The binder covered a mostly helical surface of SigM, an ECF RNA polymerase sigma factor from Bacillales, where a patch of aromatic side chains lay beside a group of acidic ones. The binder, a 63-residue miniprotein, met this surface with its second and third helices.

Target sequence: MKLDTLYQDHVSDLYRYLFSLTNDHYLAEDLVQETFYRAYLYLENNELENVKPWLFKVGYRVFIDHWRKGKRVDLGEPHPKPDEQTPEKTWLEQEGLNRILGLIRTLPPNEAHALLLCDFHQLKLHETADILNLNLNTLKSHLARGRKKMRLLLQKEER

Starting binder: MSPAVKKLLREIRREVKTEPTPEVQARAFRAAAKIYPKLSPSERRVIKRALRRLWRAYRRSNR

Co-folded model of the target and the binder:
């Protein structure tokens, strides 16, 4: 595995994933940095066959840890005003994804997280189950309920 | 603060003022990870802050 390309190969996808969870560009940036910090610390002494699902698992853990710690956002530096034009914001606008993400975020957390990983970010079922620490049948149940709710929500918005 | 931390911080701060690349970011993360077990909590915070500033500089230059 080439550690030199880990960041280049995955930073955009990871940022999009963490932004899809947080709806906050500044927070997503912090979680991306923490995720890569943990990833490089681990990979200095370990090897992996499939880095992307593992990296998303680390990112999910970083997000959960942040939620449990009550958001340590005042880490000794004033929060700068966010740049209104980021590559991720441009990506959302160009792909028309802001509305879909907004709807997914209204769902119960387990359904939202399952949809984000499987349907929005295209991970396999077993990879998603591993990231969320769910058995496969529980994941399939969350997906089925989440997909039904999304179908109804999207039909309403078309008219 | 150790000479290794001071050297790493100088390199990161210099790159913040240029147009940093993903390769620069990756090298900075690897260098930080290599010395991490020997860092004090305050040194870890300073390095994490520097890495965050490097990321934001990259984001600004690439919109």
């Amino acid at each position: 595995m080439k550690l030199d390309t880990l960041y280049q190969d995955h930073v955009s996808d990871l940022y999009r994933y963490l932004f899809s969870l947080t709806n906050d560009h500044y927070l997503a940036e912090d979680l991306v940095q923490e995720t890569f910090y943990r990833a490089y610390l681990y990979l200095e002494n370990n090897e992996l066959e499939n880095v992307k699902p593992w990296l998303f698992k680390v990112g999910y853990r970083v997000f959960i840890d942040h939620w449990r710690k009550g958001k340590r956002v005042d880490l000794g530096e004033p929060h700068p005003k966010p740049d209104e034009q980021t590559p991720e914001k441009t990506w959302l606008e160009q792909e028309g994804l802001n509305r879909i993400l907004g709807l997914i975020r209204t769902l119960p957390p387990n359904e939202a997280h399952a949809l984000l990983l499987c349907d929005f970010h295209q991970l396999k079922l077993h990879e998603t189950a591993d990231i969320l620490n769910l058995n496969l049948n529980t994941l399939k149940s969350h997906l089925a309920r989440g997909r039904k709710k999304m179908r109804l929500l999207l039909q309403k918005e078309e008219r | 603060m150790s000479p290794a931390v001071k050297k790493l911080l100088r390199e990161i701060r210099r790159e913040v003022k240029t147009e940093p690349t993903p390769e620069v970011q990756a090298r900075a993360f690897r260098a930080a990870a290599k010395i991490y077990p020997k860092l004090s909590p305050s040194e870890r915070r300073v390095i994490k802050r520097a890495l965050r500033r490097l990321w934001r500089a990259y984001r600004r230059s690439n919109r």

Every structure and every effect on binding described here was computed, not measured. Each variant was made from the parent, meaning the best design up to that point, and all swaps were in the binder.

## Variant 1: R30S

In helix 2, R30 formed a salt bridge with target D4 and rested against target L3 and Y40. Predicted affinity held steady with serine. S30 only grazed L3 and D4, while binder Q25 gained a hydrogen bond to target Y7, possibly offsetting the loss.

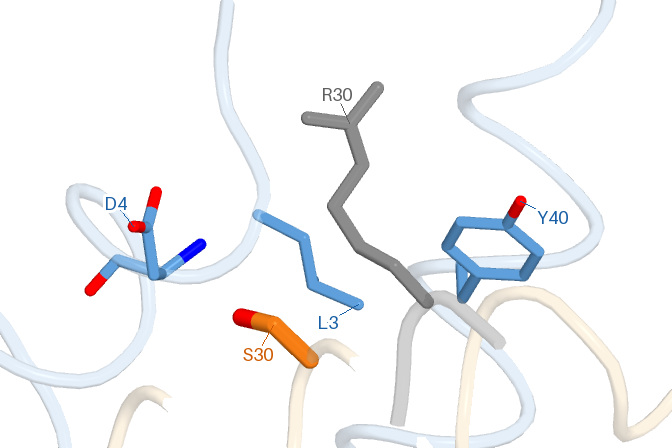
R30S beside target L3, D4 and Y40, with the old side chain gray, the new one orange and target residues blue. The close-ups each come from a single predicted structure, whose polar contacts are dashed; some don't hold up in repeat predictions, and the text doesn't count them.

## Variant 2: W55M

W55, in helix 3, spread across target Y7, V11, Y15, E29 and Q33. The swap left predicted affinity about the same. Methionine reached target E29 and V32, suggesting that a flexible hydrophobic chain could stand in for the ring.

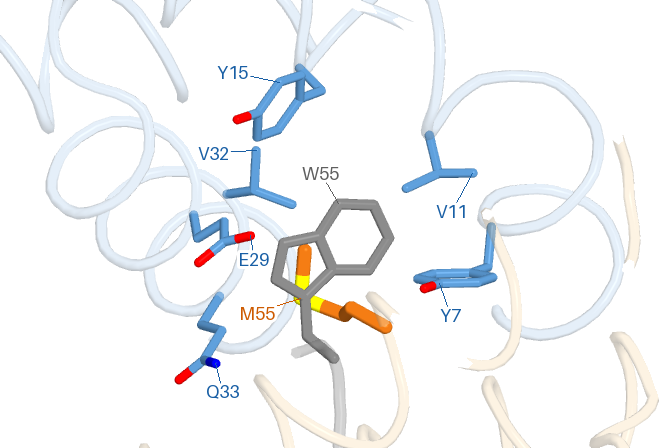
W55M with target Y7, V11, Y15, E29, V32 and Q33.

## Variant 3: Y36M

The binder's Y36, in helix 2, lay against target Y37 and L41. Predicted affinity hardly moved. Methionine kept only the Y37 contact, so touching L41 from here seemed dispensable.

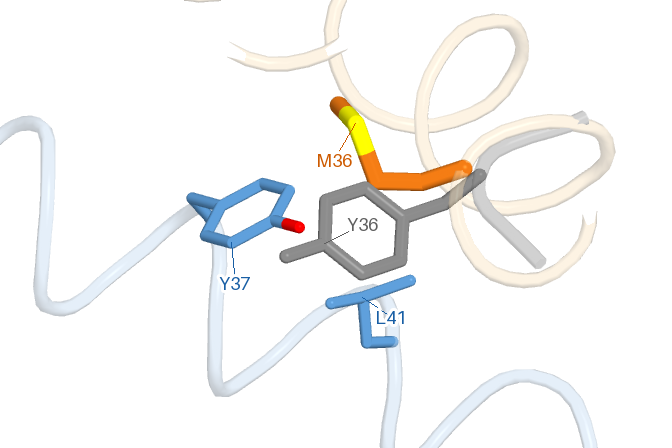
Y36M with target Y37 and L41.

## Variant 4: K34R

From helix 2, K34 just brushed target E44. With arginine, predicted affinity was essentially unchanged. A salt bridge to E44 formed, but exposed charge pairs often gain little because water competes for both partners.

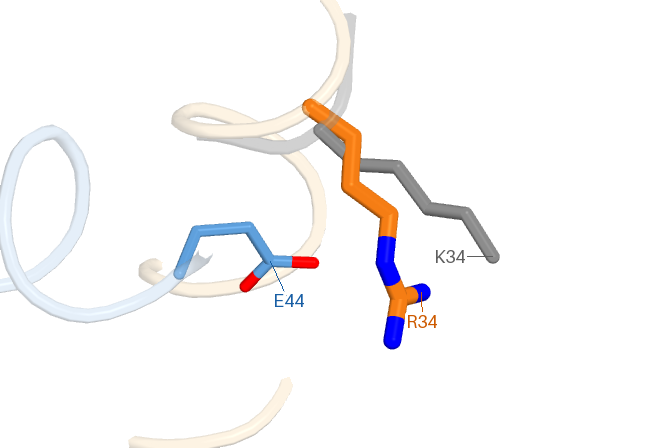
K34R beside target E44.

## Variant 5: R63I

The binder's last residue, R63, skimmed target Q85 and P87. Predicted affinity stayed level. Isoleucine settled against P87 and binder W55 gained a hydrogen bond to target E29, apparently adding little.

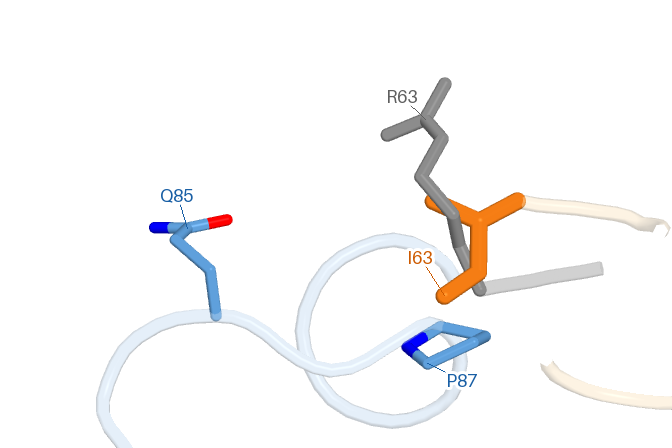
R63I near target Q85 and P87.

## Variant 6: F29V

F29 projected from helix 2 among target Y7, Q33, F36, Y37 and Y40. Predicted affinity was similar with valine. The smaller side chain still met F36 and Y40, implying that the position did not need a ring.

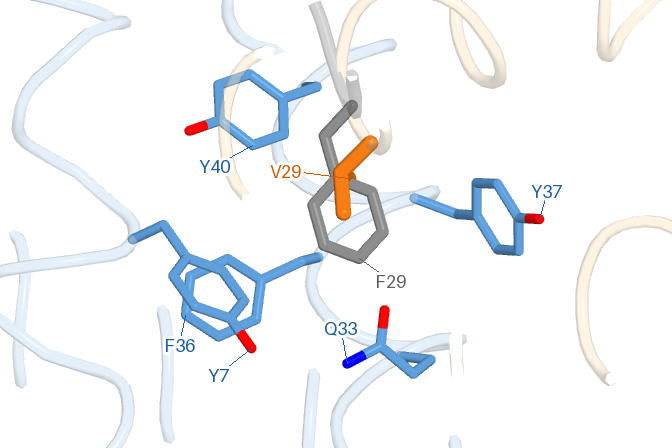
F29V among target Y7, Q33, F36, Y37 and Y40.

## Variant 7: P22A

P22, early in helix 2, touched target Q8. The swap made no real difference to predicted affinity. Alanine preserved the contact, which probably did not depend on the proline ring.

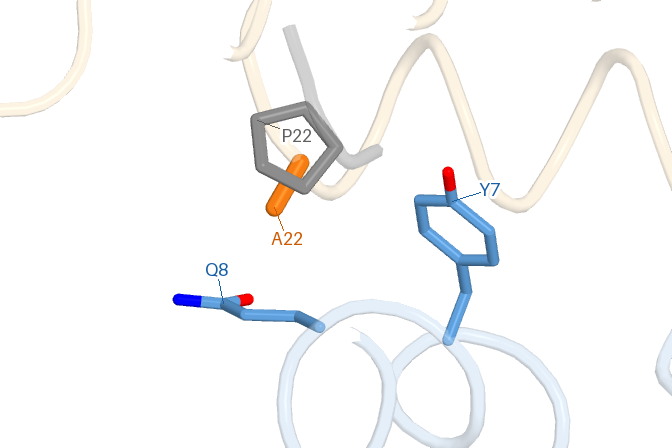
P22A near target Y7 and Q8.

## Variant 8: F29L+Y58Q

F29 sat in the target's aromatic patch, whereas Y58, in helix 3, had no lasting partner. Predicted affinity rose, and this variant replaced the starting design as parent.

L29 touched target Y7, Y37 and Y40, and Q58 grazed Y7. Binder A26, A33 and P37 gained contacts with target Y7, Y37 and L41, respectively. Leucine may have let helix 2 settle more favorably, but neither swap was tested alone.

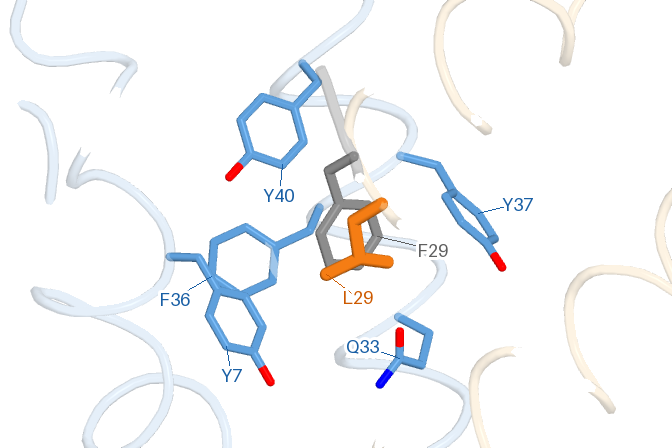
F29L among target Y7, Q33, F36, Y37 and Y40.

## Variant 9: Q25H+R30G

In helix 2, Q25 leaned on target Y7, and R30 engaged target L3, D4 and Y40. Predicted affinity fell sharply, and the binder could not be placed reliably. Serine had been tolerated at position 30 in the starting design, so glycine may have loosened the helix, though histidine could also be responsible.

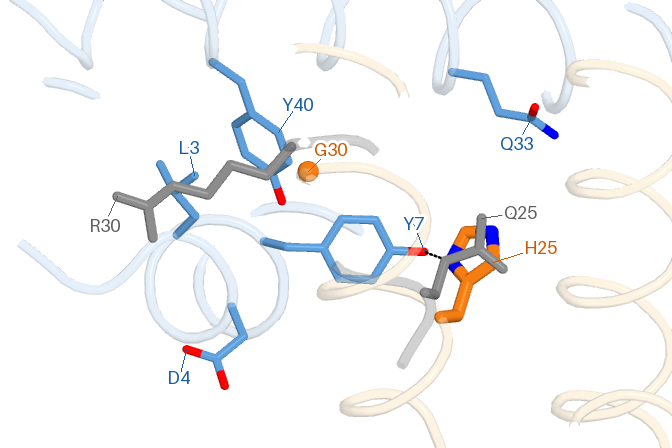
Q25H+R30G with target L3, D4, Y7, Q33 and Y40.

## Variant 10: R49E+W55F

In helix 3, R49 made no consistent contact, while W55 covered target Y7, V11, Y15 and E29. Predicted affinity was much lower, with the binding arrangement uncertain. Glutamate might have been repelled by the acidic surface, or a rigid phenyl ring might have adapted less well than methionine had.

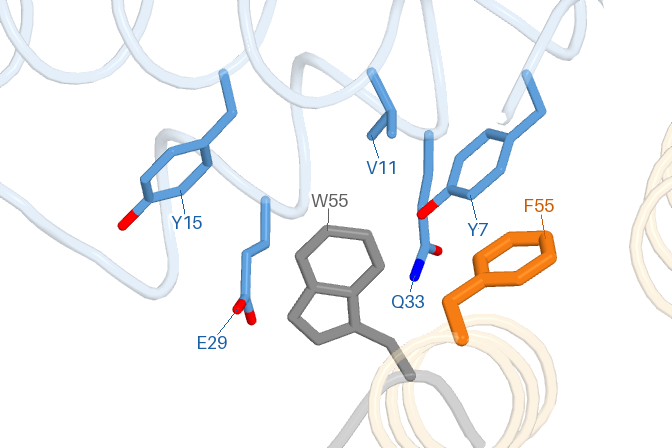
W55F with target Y7, V11, Y15, E29 and Q33.

## Variant 11: R53E

R53, in helix 3, had paired with target E77 in the starting design but had no regular partner in this parent. Reversing its charge left predicted affinity level. E53 also stayed unengaged, and binder K48 switched its salt bridge from target E34 to D30. Evidently not every positive charge on this helix was needed.

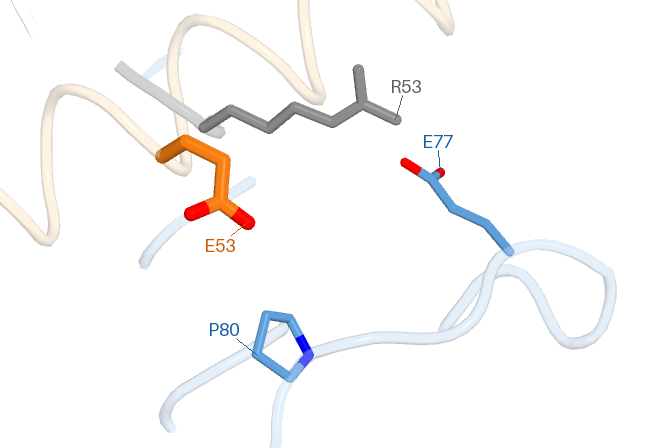
R53E with target E77 and P80.

## Variant 12: K48Y

K48 reached from helix 3 to form a salt bridge with target E34 and lie along target Y37. Predicted affinity dropped steeply, and no dependable complex emerged. Lost charge pairing, a poorly fitting ring or both were the likely cause.

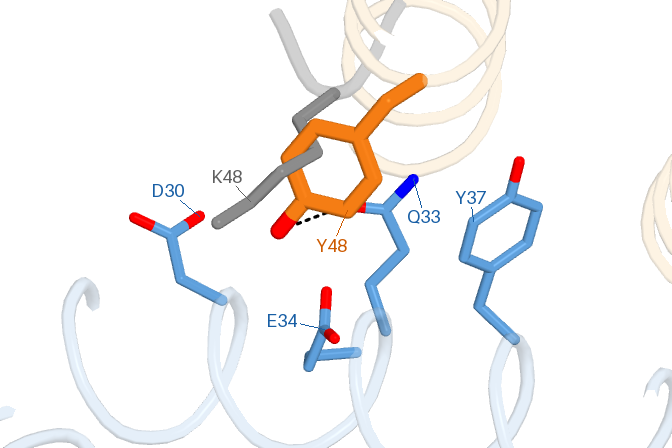
K48Y with target D30, Q33, E34 and Y37.

## Variant 13: R30V+Y36E

R30 contacted target L3, D4 and Y40, while binder Y36 touched target Y37 and hydrogen-bonded to target E34. Predicted affinity was far lower, and the new contacts were unresolved. Glutamate near E34 could have been repelled, and valine suits helices poorly, but the effects could not be separated.

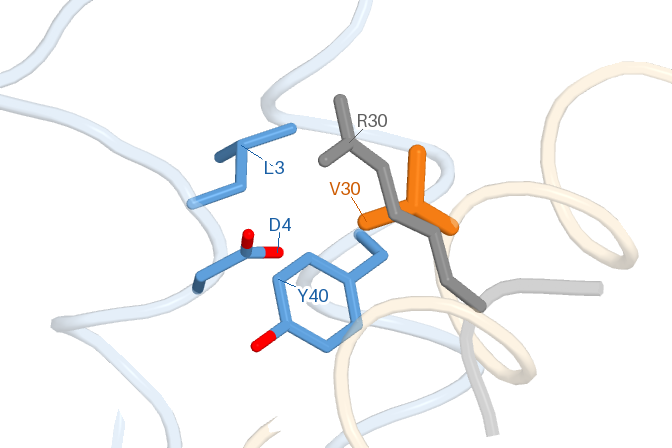
R30V with target L3, D4 and Y40.

## Variant 14: I47Q+R53K

In helix 3, I47 lightly touched target Y37, and R53 had no settled contact. Predicted affinity remained close to the parent's. Both replacements stayed similarly peripheral, which probably explained the tolerance, although binder Q58 gained a hydrogen bond to target Y7.

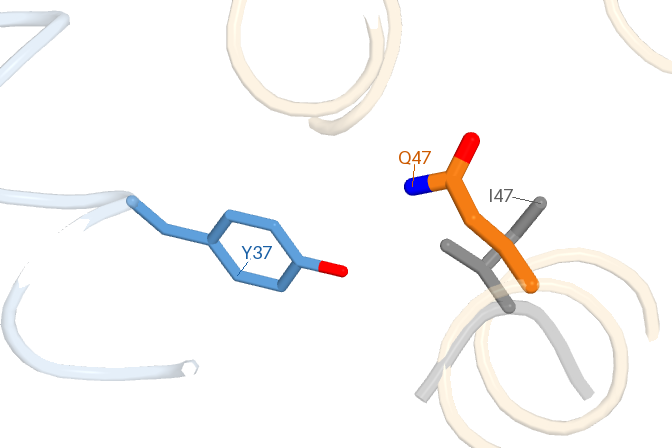
I47Q beside target Y37.

## Variant 15: L29E

L29 nestled among target Y7, Y37 and Y40. Glutamate brought a large fall in predicted affinity and left the binder's placement in doubt. Phenylalanine, valine and leucine had all been accommodated, so the likely problem was burying a charge among aromatic rings.

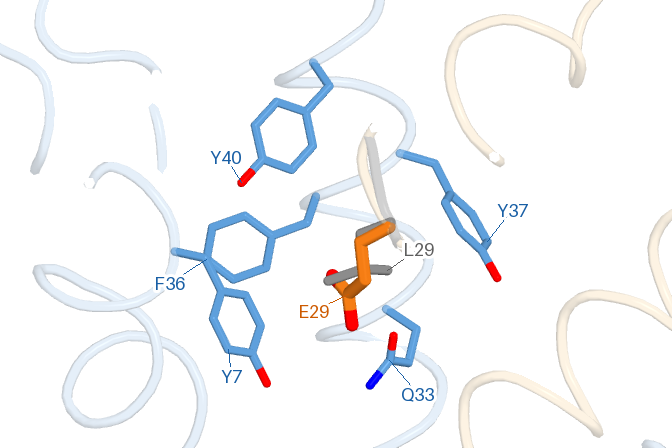
L29E, laid onto the earlier design's pose, with target Y7, Q33, F36, Y37 and Y40.

## Variant 16: R45E+R56K

In helix 3, R45 had no stable partner, whereas R56 touched target Y26 and P80 and formed a salt bridge with target E29. Predicted affinity fell. E45 remained unengaged, and K56 scarcely reached E29. The shorter lysine may have cost useful contacts, though added negative charge at position 45 could have contributed.

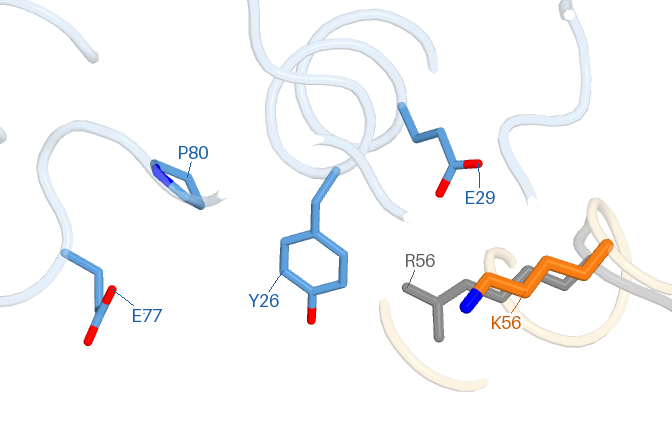
R56K with target Y26, E29, E77 and P80.

## Variant 17: A33W+R45L

A33, in helix 2, met target Y37 and Y40, while R45 lacked a persistent contact. Predicted affinity fell a long way, leaving no trustworthy geometry to inspect. Tryptophan may have been too bulky, but an effect of leucine could not be excluded.

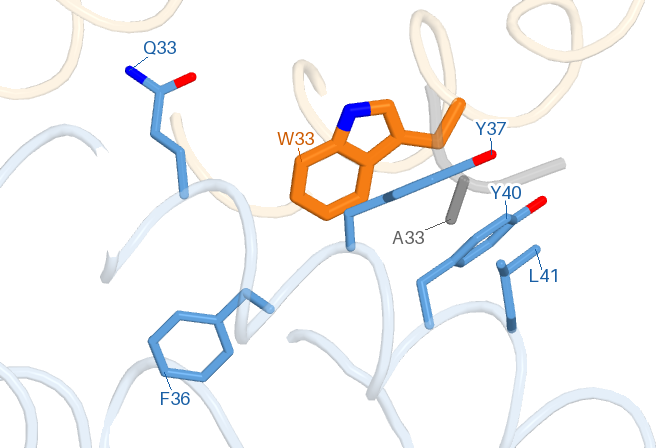
A33W with target Q33, F36, Y37, Y40 and L41.

## Variant 18: A33F

Here A33, with its methyl group against target Y37 and Y40, was swapped alone. Predicted affinity rose greatly, and the variant became the parent.

F33 kept both contacts and also reached target L3 and F36. The binder shifted, drawing its L29 away from target Y37 and Y40, while its K48 gained a backbone hydrogen bond with target Q33 and its R52 met target Y26. The phenyl ring probably filled hydrophobic space that alanine had left open.

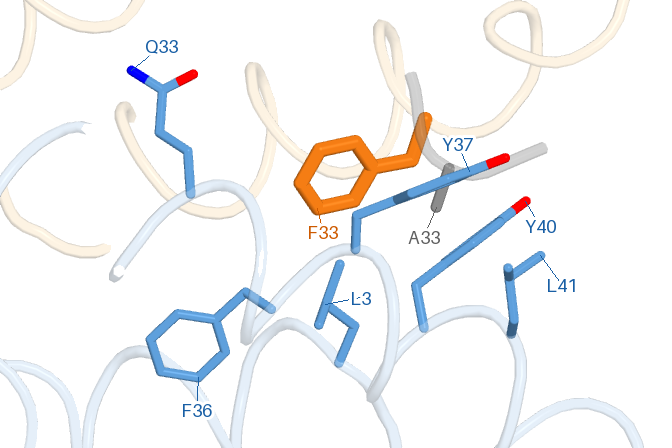
A33F with target L3, Q33, F36, Y37, Y40 and L41.

## Variant 19: R63Q

In this parent, the terminal R63 rested on target P87. Predicted affinity showed no clear change. Glutamine touched target T86 and P87 and hydrogen-bonded to the backbone of target Q85, but contacts at a presumably mobile chain end again seemed to count for little.

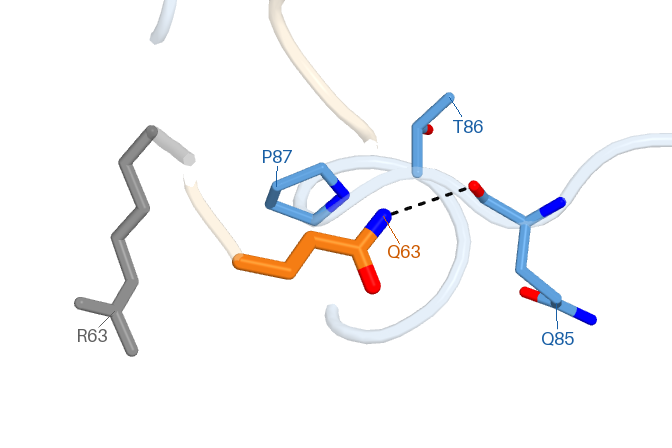
R63Q with target Q85, T86 and P87, the old binder laid onto the new pose.

## The best design

Variant 18 was the best overall, carrying F29L+A33F+Y58Q, and its predicted affinity was far higher than the starting design's.

Final binder: MSPAVKKLLREIRREVKTEPTPEVQARALRAAFKIYPKLSPSERRVIKRALRRLWRAQRRSNR

In the confidently modelled complex, helix 2 covered the aromatic patch, with binder Q25, A26 and L29 around target Y7 and binder R30 paired with target D4. Helix 3 supplied salt bridges from K48 and R52 to target D30, from R52, R56 and R59 to target E29, and from R60 to target E84.

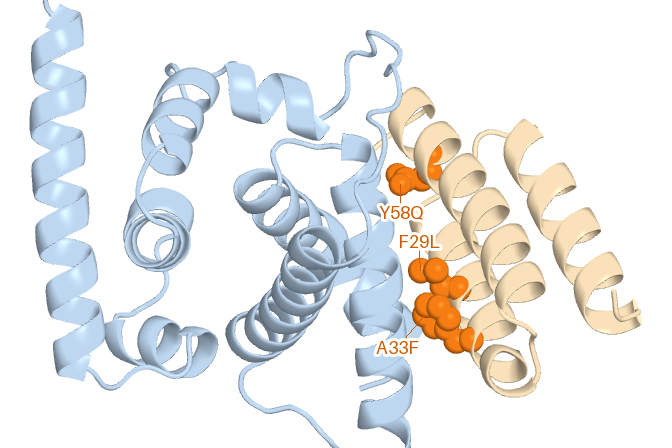
The final complex, with the target pale blue, the binder pale orange and side chains that differ from the start as orange spheres.

## What this target wants

The predictions favored hydrophobic side chains against the aromatic patch, above all phenylalanine at binder position 33, with a nonpolar residue such as leucine at 29. At 55, tryptophan served, as did methionine in the starting design. Facing the acidic residues, they favored lysine at 48 and probably arginine at 56. The arginines at 52, 59 and 60 also formed salt bridges but were never swapped. Positions 22, 34, 47, 53 and 63 tolerated the changes tried.

The clearest swaps to avoid were glutamate at 29 and tyrosine at 48. Glycine or valine at 30, tryptophan at 33, phenylalanine at 55 and glutamate at 36, 45 or 49 were suspect too, though each accompanied lower predicted affinity only alongside another swap.